The binder, a nanobody, covers a mixed patch of its target: a short acidic stretch of helix, a lysine-bearing strand, and a loop that offers small residues, an acid and a tyrosine. The target is bacterial aspartate 1-decarboxylase, the enzyme that makes beta-alanine from aspartate. Structures and effects alike were computed with a structure prediction model; nothing here was measured.

Target sequence: MQITVMKGKIHRATVTDADLNYEGSLTVDMDLVDAAGMRVYEKVSVVNVNNGARFETYIIEGKRGSGEICLNGAAARLGMKGDKIIIITYAQVEEQELASDYTPKVVHVDEKNRKR

Starting binder sequence: QVQLQESGGGLVQAGGSLRLSCAASGRTFSNYLMGWFRQAPGKEREFVATISSSGGSTYYTDSVKGRFTISRDNAKNTVYLQMNSLKPDDTAVYYCAAQILDLLFATRESYYDYWGQGTQVTVSS

Predicted structure:
């Protein structure tokens, strides 16, 4: 049976900018992308802790080590600089392929969006 | 995002032993489940073994159980395959591979994101 599981999560990152005029996407520091097992152009679900917004978009490359998290395009209406967001990826897997010790890749960050 | 390089292949007599190493470069090696695959001449590449990202769980194809041991050293960014009691049927190019999903029982190549170049193992009768 196929099931959907959480693959990776960047937990409570701080939005560093919002750019309404850019093509819809989410810019994410590549250190965080790597740590969470994500990829450029991968679909993400985003939850804004400050305002309760939930939306989907895709990752574009942010400068490595910058701490950059930018809401681009229509996503810029769903949050603002300083908001805390949770960035989540999911995978569809065959249930029988999961080990009993399966663990998604969860990244916790500090106030500058550096991996703790 | 990880680059993989196998080493340790060679020619060995049946009944002998060989230890393969796979050195990883790049960031976040400890996030990856590691696997070994092999490809004999004229055959499709087949699953050999997996080890979870933490190293706490392993899984083997039936034909190598009890003879092969997969292990890893996350401080050295290296995964190993200890091969004992080798048989001529073990002759193949051995590949290491990395999977971000940490699916221990996933034996299909499509689950693996990164691959090494392979190392030849030849077991003479």
């Amino acid at each position: 049976m196929q099931i959907t599981v959480m693959k990776g999560k960047i937990h409570r990152a701080t939005v560093t900018d919002a750019d309404l005029n850019y093509e819809g996407s989410l810019t994410v520091d590549m250190d965080l992308v790597d740590a969470a097992g994500m990829r450029v152009y991968e679909k993400v679900s985003v939850v804004n802790v400050n305002n309760g917004a939930r939306f989907e978009t895709y990752i574009i490359e942010g400068k490595r080590g910058s701490g950059e998290i930018c809401l681009n395009g229509a996503a810029a209406r769903l949050g603002m600089k300083g908001d805390k967001i949770i960035i989540i990826t999911y995978a569809q897997v065959e249930e029988q392929e999961l080990a009993s010790d399966y663990t998604p890749k969860v990244v916790h960050v500090d106030e500058k969006n550096r991996k703790r | 995002q990880v680059q993989l390089q196998e080493s340790g292949g060679g020619l060995v007599q049946a009944g002998g032993s060989l230890r393969l190493s796979c050195a990883a470069s790049g960031r976040t090696f400890s996030n990856y489940l590691m696997g070994w695959f092999r490809q004999a001449p004229g055959k499709e590449r087949e699953f050999v073994a997996t080890i979870s990202s933490s190293g706490g769980s392993t899984y083997y194809t039936d034909s190598v159980k009890g003879r092969f041991t997969i292990s890893r050293d996350n401080a050295k960014n290296t995964v190993y395959l200890q091969m004992n009691s080798l048989k001529p049927d073990d002759t193949a190019v051995y590949y290491c591979a990395a999977q971000i999903l940490d699916l221990l029982f996933a034996t299909r190549e499509s689950y693996y994101d990164y691959w090494g170049q392979g190392t030849q193992v030849t077991v003479s009768s």

Binder residues are numbered sequentially along the chain, not by an antibody scheme. In the starting model, CDR3 does most of the work. Its L101 lies against target K7 and A91, D102 forms a salt bridge with target K105, and L103, L104 and F105 cover the stretch from V93 to Y102. CDR1 sits near target D34, A35 and R64, while S57 of CDR2 hydrogen-bonds to target D101.

The first variant was T28K + D102E. In the binder's CDR1, T28 rested against target D34; in CDR3, D102 held its salt bridge with target K105. Following T28K + D102E, predicted binding to the target was reduced, and the starting design remained the running best. Neither new side chain was placed with confidence. Glutamate keeps the negative charge but is longer, so it may fit less well beside K105, though the pairing leaves the blame unassigned.

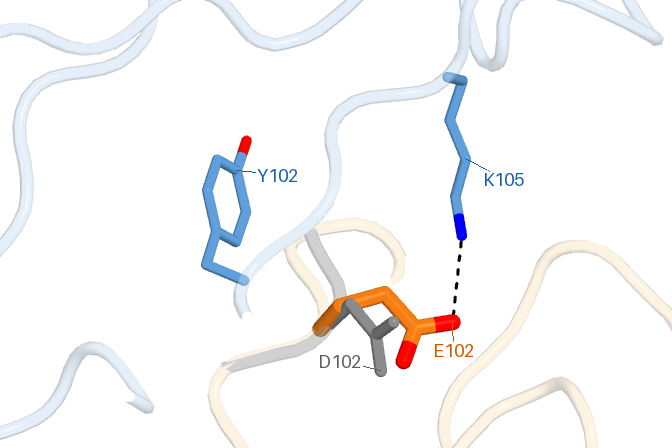
Close-up of D102E near target Y102 and K105, with the old side chain in gray, the new one in orange and the target's residues in blue. Only one of the repeated predictions is pictured each time, with dashes for its possible hydrogen bonds; a bond that most other predictions lack is treated as absent in the text.

Next came L101Y + L104V, both in CDR3. L101 lay against target K7 and A91, and L104 against target A99. If you make L101Y + L104V in this binder, predicted binding to the target goes down, so neither substitution was kept. The model could not settle either residue. One is bulkier than leucine and the other smaller, so a change in fit is a plausible cause, but the two effects cannot be separated.

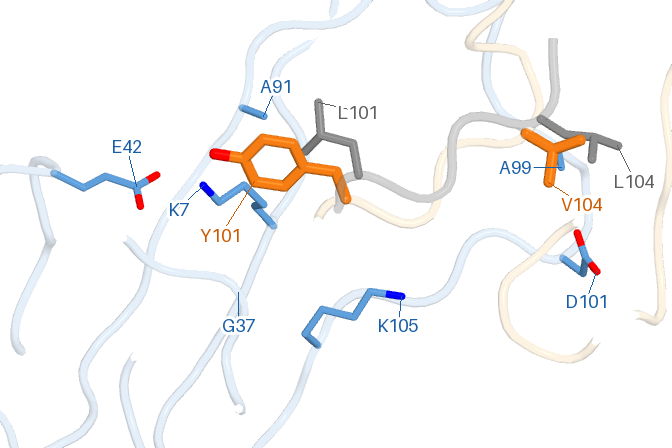
L101Y and L104V laid onto the earlier design's pose, with target K7, G37, E42, A91, A99, D101 and K105.

A triple variant, R27E + T28D + L101G, changed two CDR1 residues and one in CDR3. R27 lay against target R64 despite their like charges, T28 touched target D34, and L101 covered target K7 and A91. The R27E + T28D + L101G variant showed reduced predicted binding to the target, and the starting design stood. No reliable position emerged for any of the three. Aspartate at 28 would bring a second negative charge near D34, and glycine at 101 removes a greasy side chain; either may have contributed.

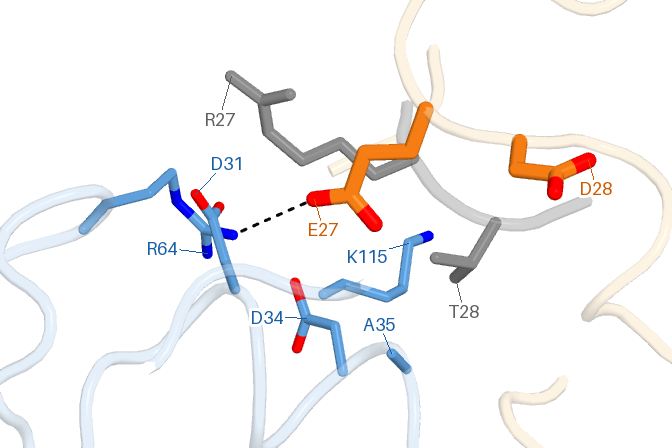
Close-up of R27E and T28D near target D31, D34, A35, R64 and K115.

T28R + N31Y returned to CDR1. T28 again touched target D34, while the side chain of N31 hydrogen-bonded to the backbone of target A35 and its own backbone hydrogen-bonded to target K105. T28R + N31Y appears, in the model, to impair binding to the target, and it was set aside. Both new residues were left without a dependable placement. Tyrosine is much larger than asparagine and may crowd this spot; the positive charge of R28, opposite D34, did not rescue the pair.

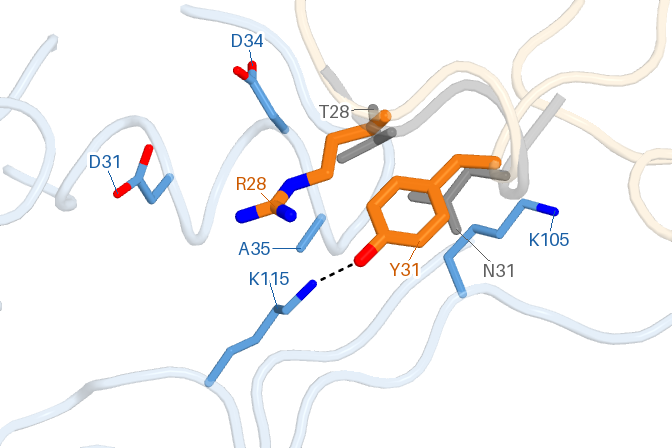
Close-up of N31Y and T28R near target D31, D34, A35, K105 and K115.

The following variant, F105Y + Y111K, altered CDR3 where it meets target E97. F105 shared a backbone-to-backbone hydrogen bond with E97 and lay over E97, L98 and A99; Y111 touched E97 and hydrogen-bonded to it. Consider F105Y + Y111K, which is predicted to improve binding by a large margin. Both substitutions were carried forward. Y105 kept its predecessor's contacts, while K111 formed a salt bridge with E97. That pairing of opposite charges is a likely source of the gain, although a salt bridge between binder D113 and target R39 was lost.

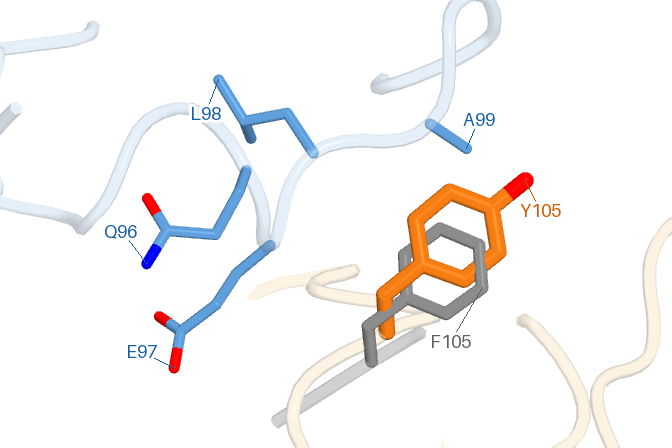
Close-up of F105Y near target Q96, E97, L98 and A99.

L104A + A106M was then made in this new running best. L104 now shared a backbone-to-backbone hydrogen bond with target E97 as well as covering A99, and A106 touched E97. Introducing L104A + A106M into the binder greatly lowers its predicted affinity for the target; neither change was retained. The model gave no trustworthy position for either side chain. Alanine offers less greasy surface than leucine, and methionine is far bulkier than alanine, so both changes could disturb the fit.

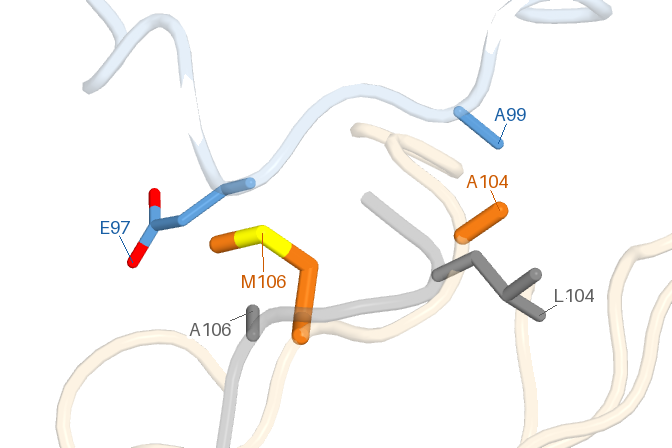
L104A and A106M laid onto the earlier design's pose, with target E97 and A99.

T28H + D102G paired CDR1 with CDR3 once more. T28 met target D34; D102 held its salt bridge with target K105 and also lay against target Y102. Following T28H + D102G, predicted binding to the target was strongly reduced, leaving the running best unchanged. Both positions became uncertain in the model. Glycine has no side chain with which to answer the charge of K105, which probably accounts for part of the loss.

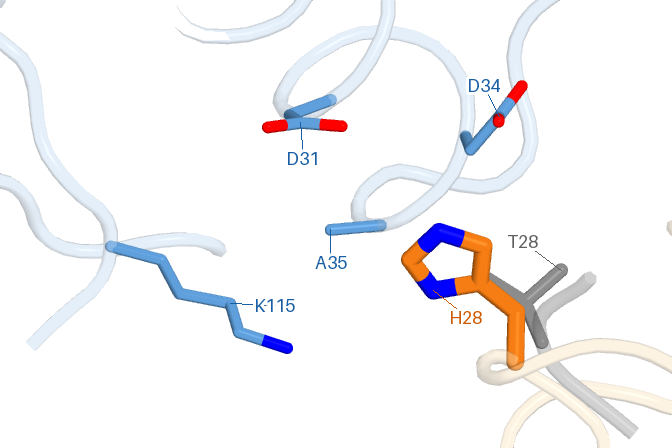
Close-up of T28H near target D31, D34, A35 and K115.

N31I + A106G came next. The side chain of N31 hydrogen-bonded to the backbones of target D34 and A35, its backbone hydrogen-bonded to target K105, and it also lay against K105. A106 touched target E97. If you make N31I + A106G in this binder, predicted binding to the target goes up, and both substitutions joined the running best. I31 kept only the backbone hydrogen bond, G106 made little contact with E97, and the backbone of I100 gained a hydrogen bond to K105. This tally does not clearly explain the improvement.

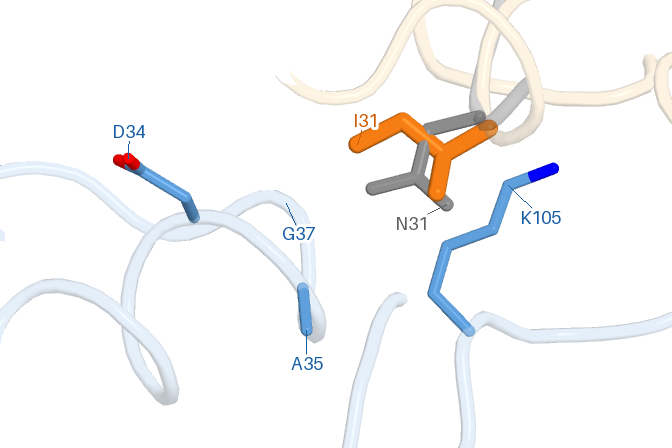
Close-up of N31I near target D34, A35, G37 and K105.

R27Q + Q99N + Y114W followed. R27 still sat against the similarly charged target R64, whereas Q99 and Y114, both in CDR3, had no steady target contact. The R27Q + Q99N + Y114W variant showed improved predicted binding to the target, and all three substitutions were adopted. Q27 made only slight contact with R64, so relief from like charges may have helped. S52 and S54 in CDR2 gained hydrogen bonds to target D101, and I31 now lay against K105, while Y105 lost its contacts with L98 and A99. N99 and W114 still touched nothing steadily.

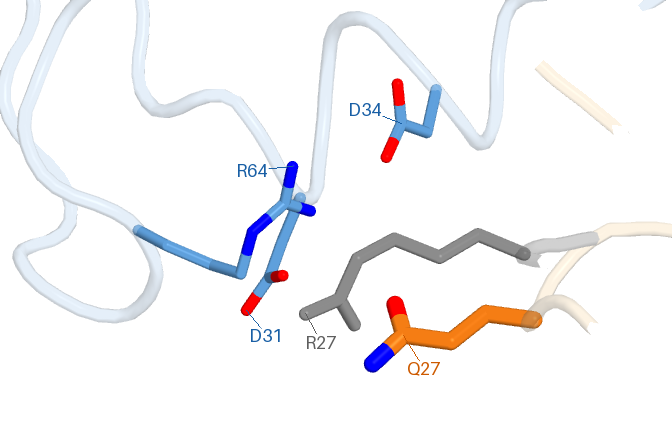
Close-up of R27Q near target D31, D34 and R64.

N99S + I100T changed neighbors in CDR3. N99 had no steady contact; I100 lay against target G37. N99S + I100T appears to impair predicted binding to the target severely, and the running best was kept. T100 still met G37, and Y105 regained L98 and A99, but S52, S54 and G56 all lost their hydrogen bonds to D101. Threonine is less greasy than isoleucine, which may matter here, though the contacts do not show how the change reached CDR2.

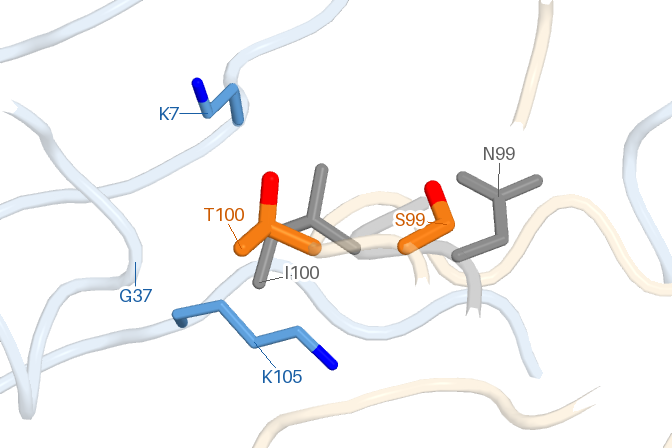
Close-up of I100T and N99S near target K7, G37 and K105.

S52D + S57V tested CDR2 directly. S52 hydrogen-bonded to target D101, and S57 to target S100 and D101. Consider S52D + S57V, which is predicted to worsen binding by a wide margin; it was not carried forward. Neither replacement had a well-defined place. Aspartate would set a negative charge near the like-charged D101, and valine cannot supply the side-chain hydrogen bonds that serine made, so both may have hurt.

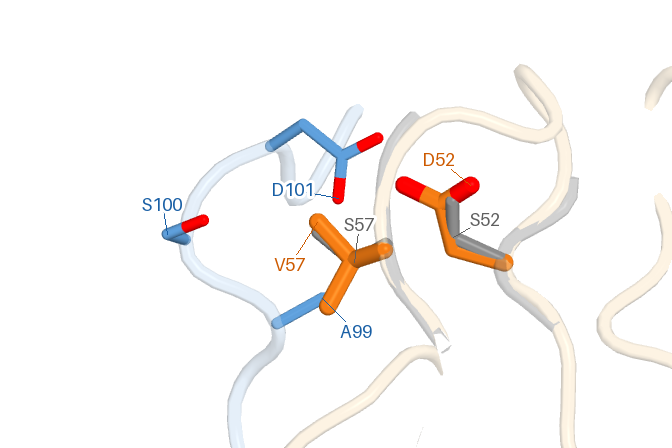
S57V and S52D laid onto the earlier design's pose, with target A99, S100 and D101.

S57N + D102V again involved S57, with its hydrogen bonds to target S100 and D101. By now D102 was a hub: it held the salt bridge with K105, a backbone-to-backbone hydrogen bond with A99, a side-chain hydrogen bond to the backbone of T103, and contact with Y102. Introducing S57N + D102V into the binder sharply lowers its predicted affinity for the target, so the running best stood. The model was unsure of both new residues. Valine lacks the charge needed to pair with K105, a likely part of the cause.

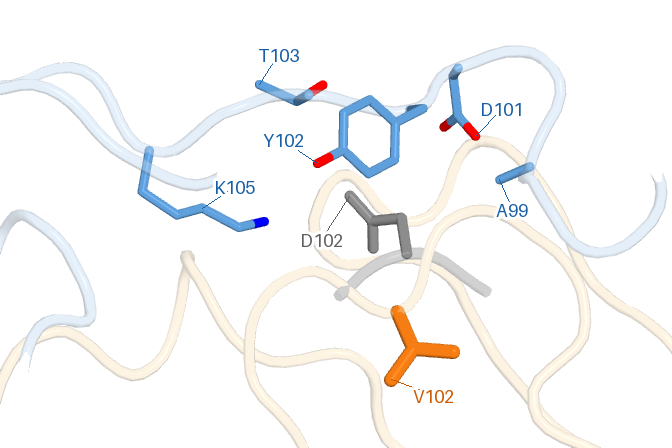
D102V laid onto the earlier design's pose, with target A99, D101, Y102, T103 and K105.

Q27R + D102G restored arginine beside target R64, where Q27 made slight contact, and removed the side chain of the same D102 hub. Following Q27R + D102G, predicted binding to the target was heavily reduced, and neither substitution was kept. Both sites lost a confident placement. The missing carboxylate at 102 is a reasonable suspect, with the returning like charge at 27 a possible second.

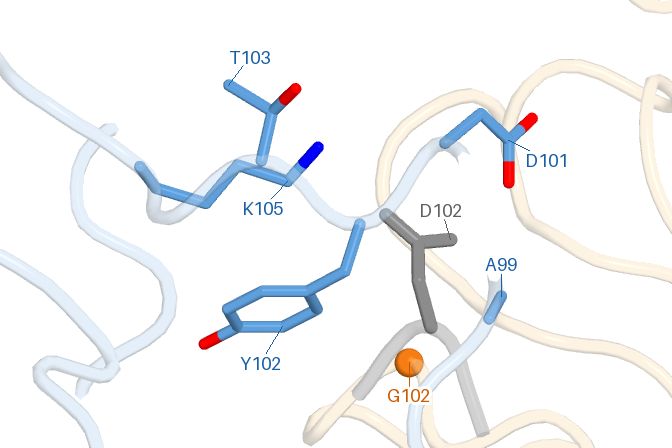
Close-up of D102G near target A99, D101, Y102, T103 and K105.

I31T + Y105K was the next variant. I31 lay against target K105 and hydrogen-bonded to it through its backbone; Y105 shared a backbone-to-backbone hydrogen bond with target E97 and lay against it. If you make I31T + Y105K in this binder, predicted binding to the target goes down steeply, so the running best was unchanged. T31 kept both contacts. K105 of the binder kept the backbone pairing but no longer lay against E97, and D102 lost its hydrogen bond to T103. Losing the aromatic ring at 105 may be costly, even with a positive charge in its place.

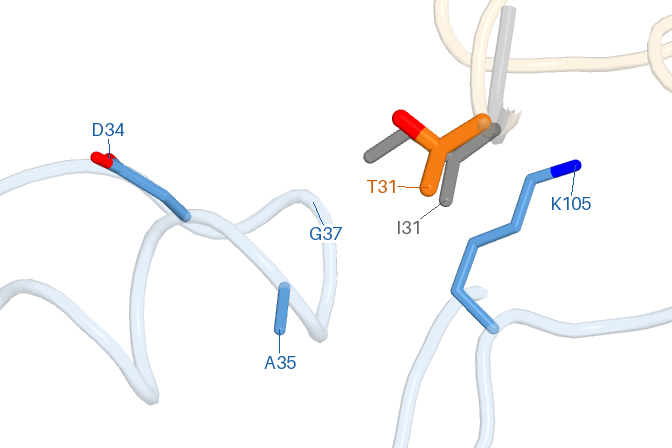
Close-up of I31T near target D34, A35, G37 and K105.

G56R + G106M + R108F spanned CDR2 and CDR3. The backbone of G56 hydrogen-bonded to target D101, while G106 and R108 each made only slight contact with target E97. The G56R + G106M + R108F variant showed much reduced predicted binding to the target and was not adopted. R56 touched D101 only lightly, without the hydrogen bond, M106 gained little, and F108 had no steady contact. D102 again lost its bond to T103. The bulk of arginine may have disturbed the close approach at 56, though three changes came together.

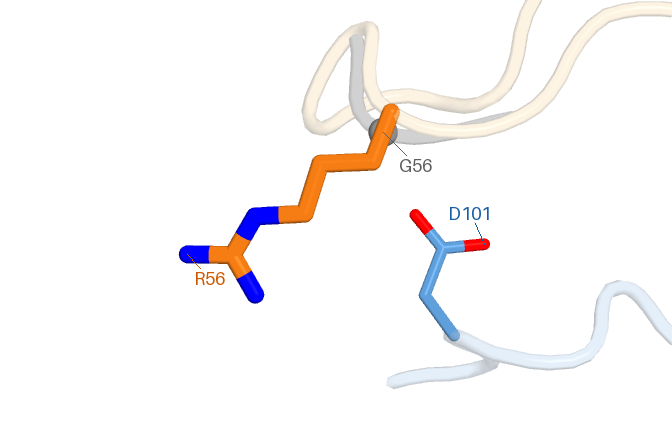
Close-up of G56R near target D101.

The best design overall is therefore the one carrying R27Q, N31I, Q99N, F105Y, A106G, Y111K and Y114W, predicted to bind far better than the starting binder.

Final binder sequence: QVQLQESGGGLVQAGGSLRLSCAASGQTFSIYLMGWFRQAPGKEREFVATISSSGGSTYYTDSVKGRFTISRDNAKNTVYLQMNSLKPDDTAVYYCAANILDLLYGTRESKYDWWGQGTQVTVSS

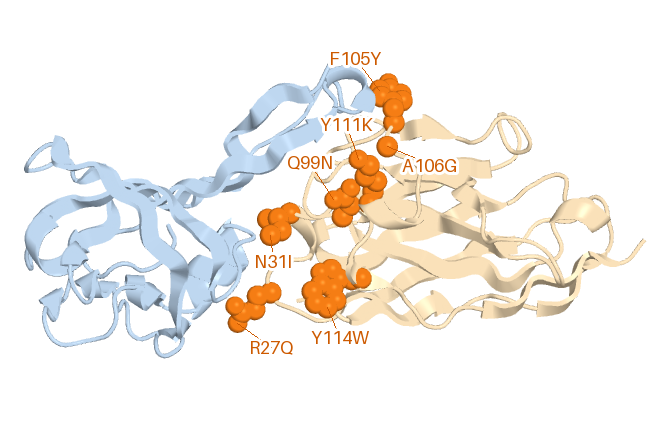
The whole final complex, with the target in pale blue, the binder in pale orange and the side chains that differ from the start as orange spheres.

The predictions favor a binder that meets this target's charges with opposite ones and fills its small, greasy surfaces snugly. Position 102 carries the center of the interface and favors aspartate, facing target K105; glutamate, glycine and valine all appeared in weaker variants, always alongside other changes. Position 111 favors lysine, facing target E97. Leucine suits 101 and 104, where larger and smaller replacements alike accompanied losses, and an aromatic residue suits 105. Isoleucine is favored at 100 and, less certainly, at 31.

Around target D101, the predictions favor small residues: serines at 52 and 57 that can hydrogen-bond, and glycine at 56. Threonine is the safest choice at 28, since lysine, arginine, histidine and aspartate all featured in losing combinations. At 27, near target R64, uncharged glutamine looks preferable to arginine. What to avoid, on this evidence, is added negative charge beside D34 or D101, loss of the acid at 102, and bulk at 56 or 106. Most of these substitutions were tried in company, so each lesson is a leaning rather than a proof.